# Side-chain requirements for a minibinder against a bacterial thioester domain

This site on a bacterial thioester domain-containing protein poses a mixed chemical problem. Its strands and loops present aromatic and aliphatic side chains, exposed backbone groups and charges of both signs. A binder has to cover the nonpolar surface while compensating the polar groups for the water they lose. All structures and binding outcomes described here come from computation, and none has been measured.

Target sequence: MDEGTKMKNSLAAMAVVLASGSAYAGFQADYIDITGVGNAIRIDNTANGGINALYAAGHFNFQYDDVGGDRGLGQFSGGTFSTFCIELQTARDAMYEIDQIRNAPNPTPGAVPDYDAVDEAEVAAVISAAVALEWINSDLSAGSNVTNARLAAIQGLIWDAVLDGAVVTANHSGVGTAMSTLSAQIGHVDNPEIFNLQAMVSADSQDQLFIVPLPTAAFAGMLTLAGLGGYKRLNRK

Starting minibinder, 75 residues: MTAAEKLIAASKEALRENGFDEDDFDLDIHFGDEDPDYNQVLVFINLKSEEGQKWFVNAAFVRDDDGDFHLVAFA

Predicted starting complex, target first:
């Protein structure tokens, strides 16, 4: 009766402690491609003295690469992950540092303010809504209800959240429908909390969202401790 | 020159203006549909260097009355 609950609580507590370690401050990630809609989103920043332009939108897909500076993510080498941009720059193979979204540079042309805690909360709310709709998983990977238009819509609302004063609109009707659905889901009390939503930052590449994965060694240590606790409870029964 | 050929040429010029010598890269150029409200065309490009480095770039163009493309945004 109490073994499963205690073991689950111990695993959750150990995962939080081990995942908060600073070993993941930076890593090499290699750009693969984009999954989404090519002519998806218009961003009109002319009110701020910027430009009105079209952007491709969706998942930016990367591969973990442990060569040349992996800070504890080497165990994930060769694996892929998907994410979303928080700015409007080129994306590339780079050494990325991990930081809070509020600390990421925002070189978007125009008078767009730097990121802040409000932007962090708004981005987290978009991600939380998308997870609730099963468009993505909590690690940002494609969910059971994913479509290219839904990926582009997530990217569009992230830009809408972080590009204060810009007007972000769909340039594709399927993306527009998805953006309306996602907007309606934002703020629902049933939406999950999103933990460890950060940024991967490089001077040479556009900043992306990042969820720090749980290291395998930390997970194995948690299982060992939970096993000892579970063994005692099972022997009582 | 066809519209596609002009857009490829404009894309390569945009790359050079932004520090990418197209001769150093394999280019995978994708054209988006034209934006009916602004006469814009989106191009996105996957670049791969001989050393295996990879980039994504996004270039938006407007088309003038002579059919020539002019860069609006490079990201």
């Amino acid at each position: 009766m109490d073994e499963g609950t205690k073991m689950k609580n111990s695993l959750a507590a150990m995962a939080v402690v081990l995942a908060s370690g600073s070993a993941y401050a930076g890593f090499q990630a290699d750009y693969i491609d984009i999954t989404g809609v090519g002519n998806a989103i218009r961003i009109d920043n002319t009110a701020n003295g910027g430009i009105n332009a079209l952007y491709a939108a969706g998942h930016f897909n990367f591969q973990y690469d442990d060569v040349g500076g992996d800070r504890g993510l080497g165990q994930f080498s060769g694996g892929t992950f998907s994410t979303f941009c928080i700015e409007l720059q080129t994306a590339r193979d780079a050494m990325y540092e991990i930081d809070q979204i509020r600390n990421a540079p925002n070189p978007t042309p125009g008078a767009v303010p730097d990121y802040d805690a409000v932007d962090e909360a708004e981005v987290a709310a978009v991600i939380s809504a998308a997870v609730a709709l099963e468009w993505i998983n909590s690690d940002l990977s494609a969910g059971s209800n994913v479509t290219n238009a839904r990926l582009a819509a997530i990217q569009g609302l992230i830009w809408d959240a972080v590009l204060d004063g810009a007007v972000v609109t769909a340039n594709h009707s399927g993306v527009g429908t998805a953006m309306s659905t996602l907007s309606a889901q934002i703020g629902h009390v049933d939406n999950p909390e999103i933990f460890n939503l950060q940024a991967m930052v490089s001077a040479d590449s556009q900043d992306q969202l990042f969820i720090v994965p749980l290291p395998t060694a930390a997970f194995a240590g948690m299982l060992t401790l939970a096993g000892l606790g579970g063994y005692k409870r099972l022997n009582r029964k | 020159m066809t519209a596609a050929e002009k857009l490829i040429a404009a894309s390569k010029e945009a790359l050079r203006e932004n520090g990418f010598d197209e001769d150093d890269f394999d280019l995978d150029i994708h054209f988006g549909d034209e934006d009916p409200d602004y006469n814009q065309v989106l191009v996105f490009i996957n670049l791969k260097s001989e050393e295996g480095q990879k980039w994504f770039v996004n270039a938006a163009f407007v088309r003038d009355d002579d059919g020539d493309f002019h860069l609006v945004a490079f990201a």

Each trial makes one replacement in the template, the best binder design so far. Residues belong to the binder unless identified as the target's.

## The central strands

Trial 1 changes N to Q at position 58, in strand 3, and is strongly disfavored by the calculation. N58 hydrogen-bonds to the backbone of target L54 and A56 and rests against target Y55, whereas the variant has no reliable placement. Glutamine keeps the amide, so its extra methylene may push that group out of register.

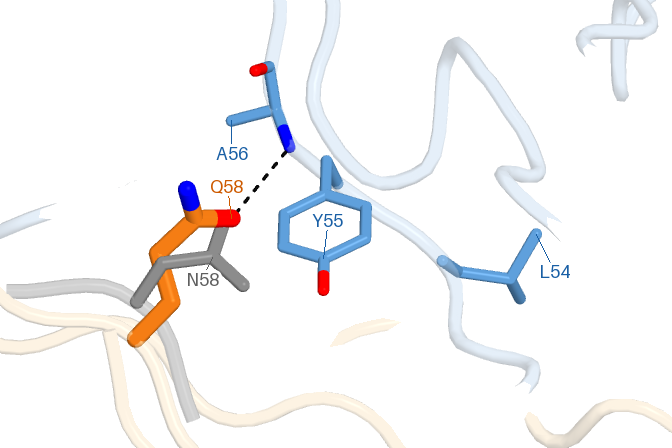
N to Q at position 58 is shown near target L54, Y55 and A56, with the old side chain gray, the new one orange and target residues blue. Only one of the repeated predictions is pictured each time, with dashes for its possible hydrogen bonds; only those that persist from model to model count as bonds in the text.

In trial 2, F to I at position 56 underperforms badly in silico. This strand 3 phenylalanine lies against target Y31, I34, F60 and A91, and its backbone pairs with that of target A91. With isoleucine, the binding mode is uncertain. A smaller, branched side chain probably cannot cover this nonpolar patch as a ring does.

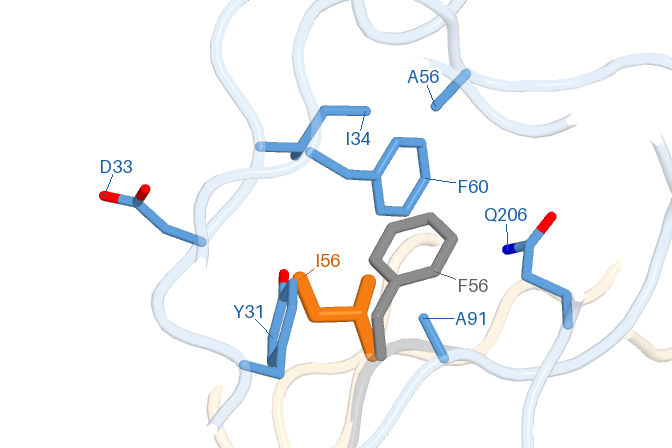
F to I at position 56, laid onto the template's pose, is shown with target residues including Y31, I34, F60 and A91.

Trial 3, F to W at position 44 in strand 2, is predicted to be beneficial. F44 touches target I34 and G38, while W44 keeps only the glycine contact. Elsewhere, Q40 gains packing against target A53, F56 loses its packing against target A91, and N58 loses its hydrogen bond to the target L54 backbone. A broad indole may suit the backbone exposed at a glycine, but the contacts do not clearly explain the gain. W44 enters the template.

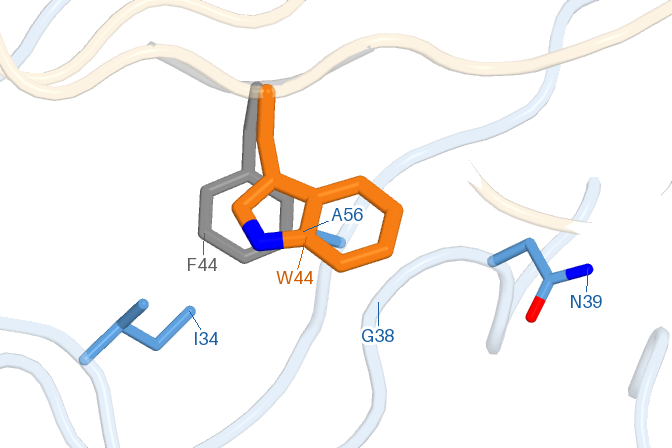
F to W at position 44 appears beside target I34, G38, N39 and A56.

Trial 4 changes N to M at position 58 and is predicted to be highly deleterious. In this template N58 lies against target Y55, and the methionine variant cannot be positioned with confidence. Together with the glutamine result, this suggests that a longer side chain fits poorly here, whether polar or not.

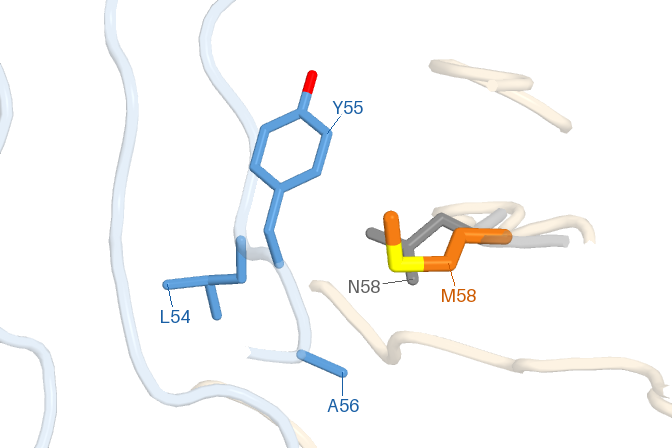
N to M at position 58 is drawn with target L54, Y55 and A56.

The calculation strongly disfavors trial 5, V to M at position 57. V57 contacts target T90 from strand 3, and no dependable complex emerges once it is replaced. Valine's beta branching suits a strand, so flexible methionine may sacrifice both local order and a compact fit.

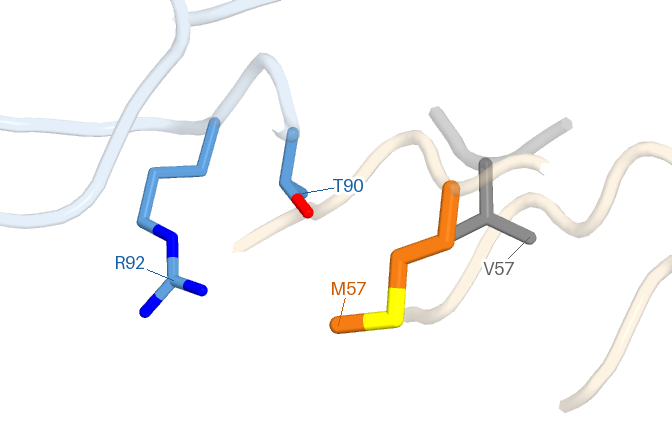
V to M at position 57 is shown near target T90 and R92.

## The flanks of the interface and an outlying loop

Trial 6, D to L at position 33 in strand 1, underperforms the template by a wide margin in silico. D33 hydrogen-bonds through its backbone to target N39, and the variant's position on the target is unresolved. Leucine could make the same backbone bond, so that contact does not explain the loss. The carboxylate may matter in these polar surroundings.

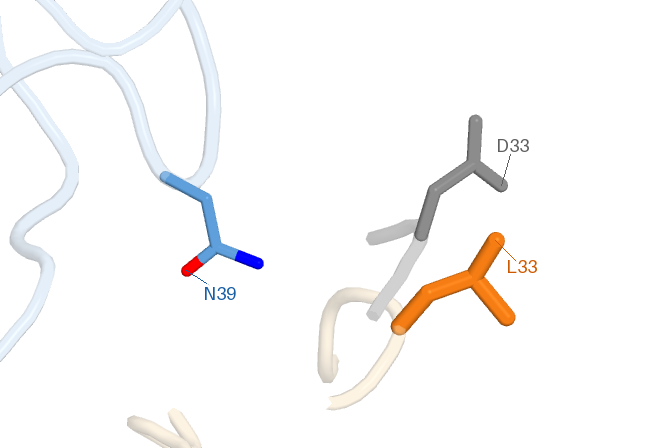
D to L at position 33 appears next to target N39.

In trial 7, Q to R at position 53 is favored by the calculation. Q53, in strand 3, hydrogen-bonds to target R92. Arginine instead forms a salt bridge with target D93, although it also brings positive charge close to target R92, and N46 stops packing against target Y31. The attraction to the aspartate plausibly outweighs these costs. R53 joins W44 in the template.

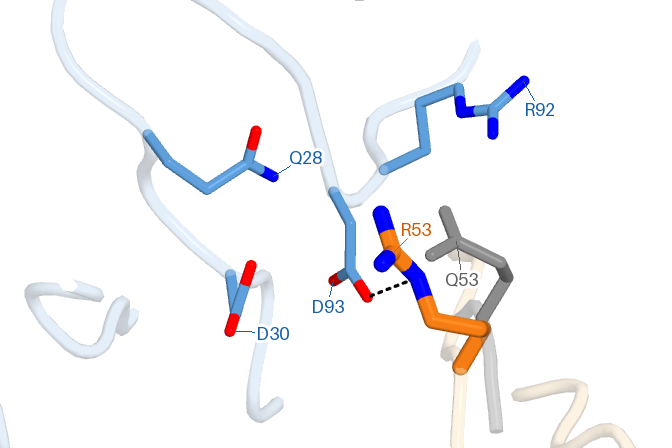
Q to R at position 53 is drawn with target Q28, D30, R92 and D93.

Trial 8 changes D to A at position 23 and is predicted to be roughly neutral. Neither residue makes a persistent contact with the target from this loop, which probably explains why removing the charge matters little. The template keeps D23.

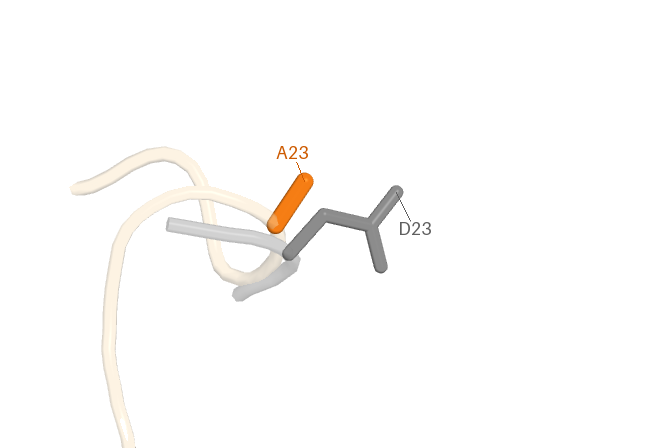
D to A at position 23 is shown with no target residue near enough to draw.

## Packing surfaces across the sheet

Trial 9, W to H at position 44, is heavily disfavored by the calculation. W44 covers target G38, whereas the histidine variant finds no convincing binding mode. Imidazole is smaller and more polar than the rings of tryptophan or phenylalanine, so aromatic character alone seems insufficient.

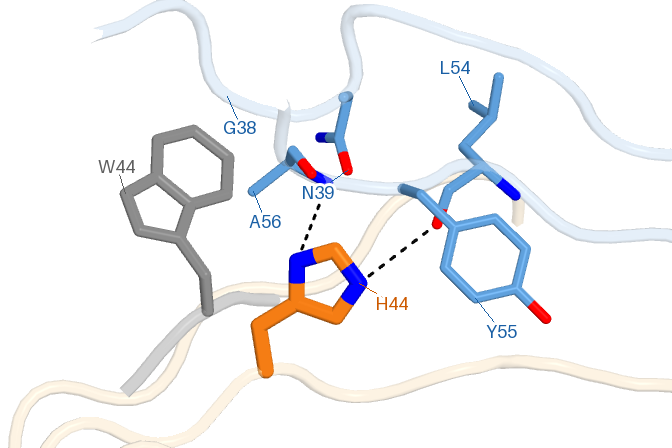
W to H at position 44 appears with target G38, N39, L54, Y55 and A56.

In trial 10, K to M at position 54 underperforms severely in silico. K54, in strand 3, lies along target Y31 and I32, and methionine retains only the tyrosine contact. Lost packing may contribute, and so may lost charge, since K54 forms a salt bridge with target D93 in the starting design.

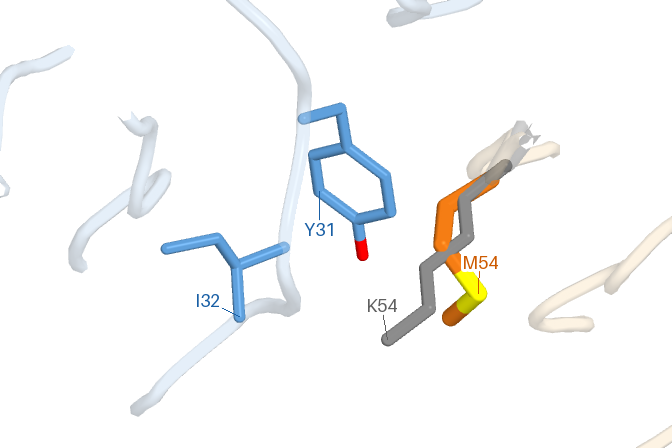
K to M at position 54 is shown beside target Y31 and I32.

Trial 11 changes G to L at position 32, in strand 1, and is predicted to be strongly deleterious. G32 only grazes target N39, and the leucine variant has no well-defined bound arrangement. Leucine may crowd the target loop or restrict a backbone shape that glycine allows, but so slight a contact cannot settle the cause.

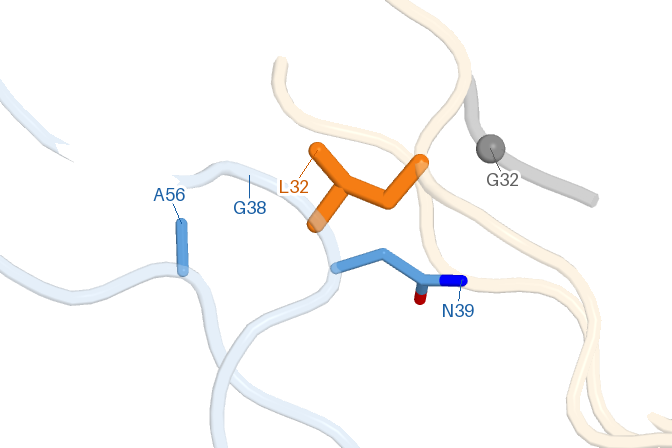
G to L at position 32, laid onto the template's pose, is drawn with target G38, N39 and A56.

Trial 12, W to L at position 55, falls far below the template in silico. W55 rests against target R92 from strand 3, and with leucine the modelled complex becomes unreliable. An indole offers arginine a broad, electron-rich face for cation–π interaction, which an aliphatic group cannot supply. That difference may underlie the result.

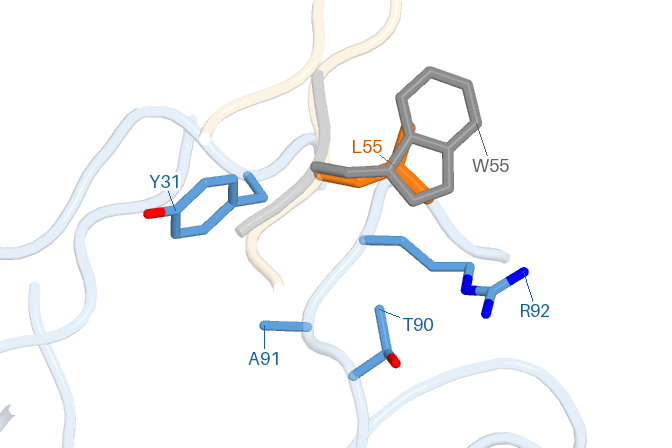
W to L at position 55 appears near target Y31, T90, A91 and R92.

In trial 13, W to F at position 55 is also strongly disfavored by the calculation. The indole's contact with target R92 again gives way to an uncertain placement of the binder. Because phenylalanine keeps a ring, the two trials together suggest a need for tryptophan's larger surface or richer π system.

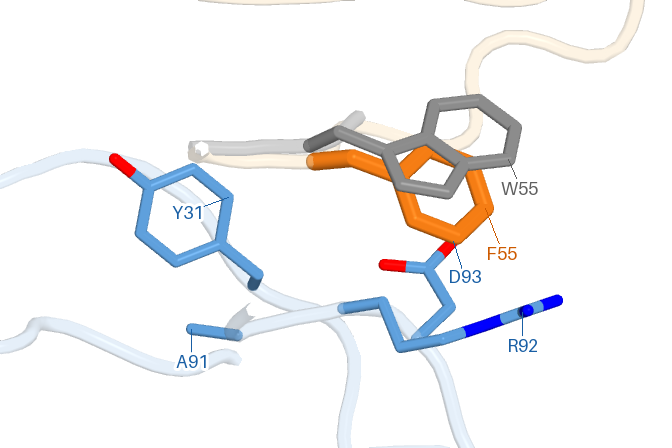
W to F at position 55 is shown with target Y31, A91, R92 and D93.

Trial 14 changes W to S at position 44, with a large deleterious effect predicted. Serine removes the ring that lies over target G38, and no trustworthy pose remains. The order at this position, tryptophan above phenylalanine with histidine and serine far below tryptophan, fits a preference for a large, mostly nonpolar face.

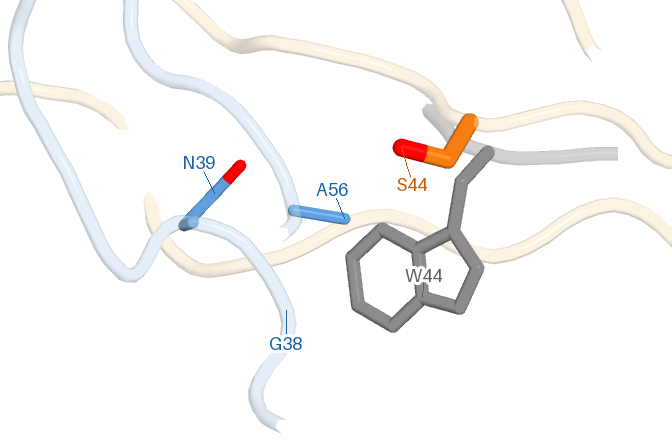
W to S at position 44 is drawn beside target G38, N39 and A56.

Trial 15, F to K at position 56, greatly underperforms in silico. F56 nestles among target Y31, I34 and F60 and pairs its backbone with target A91, while the lysine variant cannot be placed reliably. Burying a charge there is likely costly, and lysine, like isoleucine, lacks the ring that appears to fit this patch.

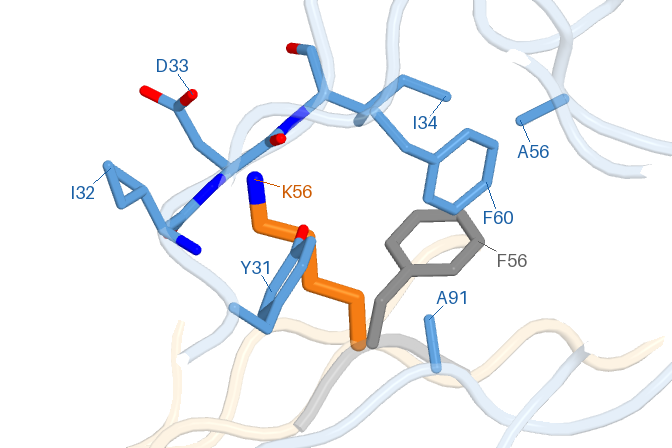
F to K at position 56, laid onto the template's pose, appears with target residues including Y31, I34, F60 and A91.

## The polar end of strand 2

In trial 16, Q to E at position 40 outperforms the template in silico. Q40 hydrogen-bonds to target R42 and the backbone of target N52 and L54, and touches target A53 and L54. Glutamate forms a salt bridge with target R42 and keeps the contacts with target L54, giving up the others. D33 exchanges its backbone bond to target N39 for hydrogen bonds to target N171 and the backbone of target A40, against which it also packs. N58 loses its packing against target Y55. Adding a complementary charge with little change in shape probably helps, though the rearrangement around D33 may contribute. E40 is retained.

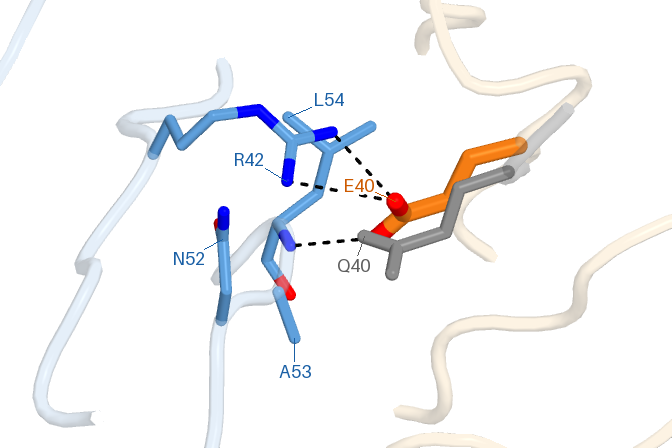
Q to E at position 40 is shown near target R42, N52, A53 and L54.

## The complete interface

The best design carries E40, W44 and R53, and it far outperforms the starting design in silico, with a confidently predicted interface.

Final sequence: MTAAEKLIAASKEALRENGFDEDDFDLDIHFGDEDPDYNEVLVWINLKSEEGRKWFVNAAFVRDDDGDFHLVAFA

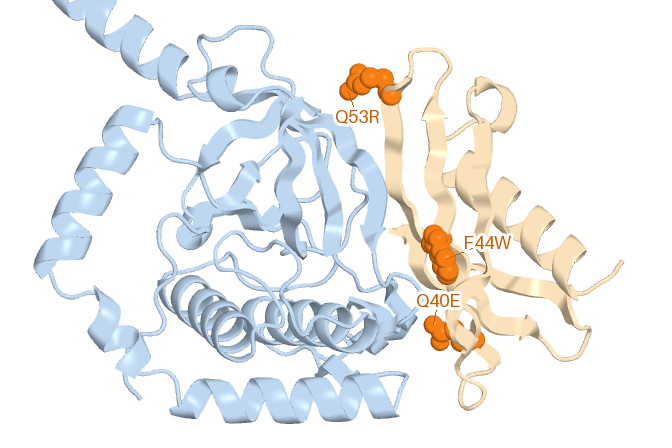
The whole final complex is shown with the target pale blue, the binder pale orange and the side chains that differ from the start as orange spheres.

The predictions favor an interface built around strand 3, where K54 and F56 pair their backbones with target D93 and A91. Along this strand they prefer lysine at 54 beside target Y31, tryptophan at 55 against target R92, and phenylalanine at 56 on target Y31, I34 and F60. Compact valine at 57 and a short amide at 58 complete the row. On strand 2 they favor a large aromatic at 44, facing the target's V37–G38 loop and touching its valine in the final model.

At the flanks, the predictions favor complementary charge. E40 joins D35 in pairing with target R42, and aspartate at 33 hydrogen-bonds to target A40, N171 and H172. Arginine is preferred at 53 near target D93, although the final model shows a hydrogen bond to that residue's backbone in place of the salt bridge.

The calculations argue against smaller side chains at 44 and 55, loss of the ring at 56, longer side chains at 57 and 58, methionine at 54, and leucine at 32 or 33.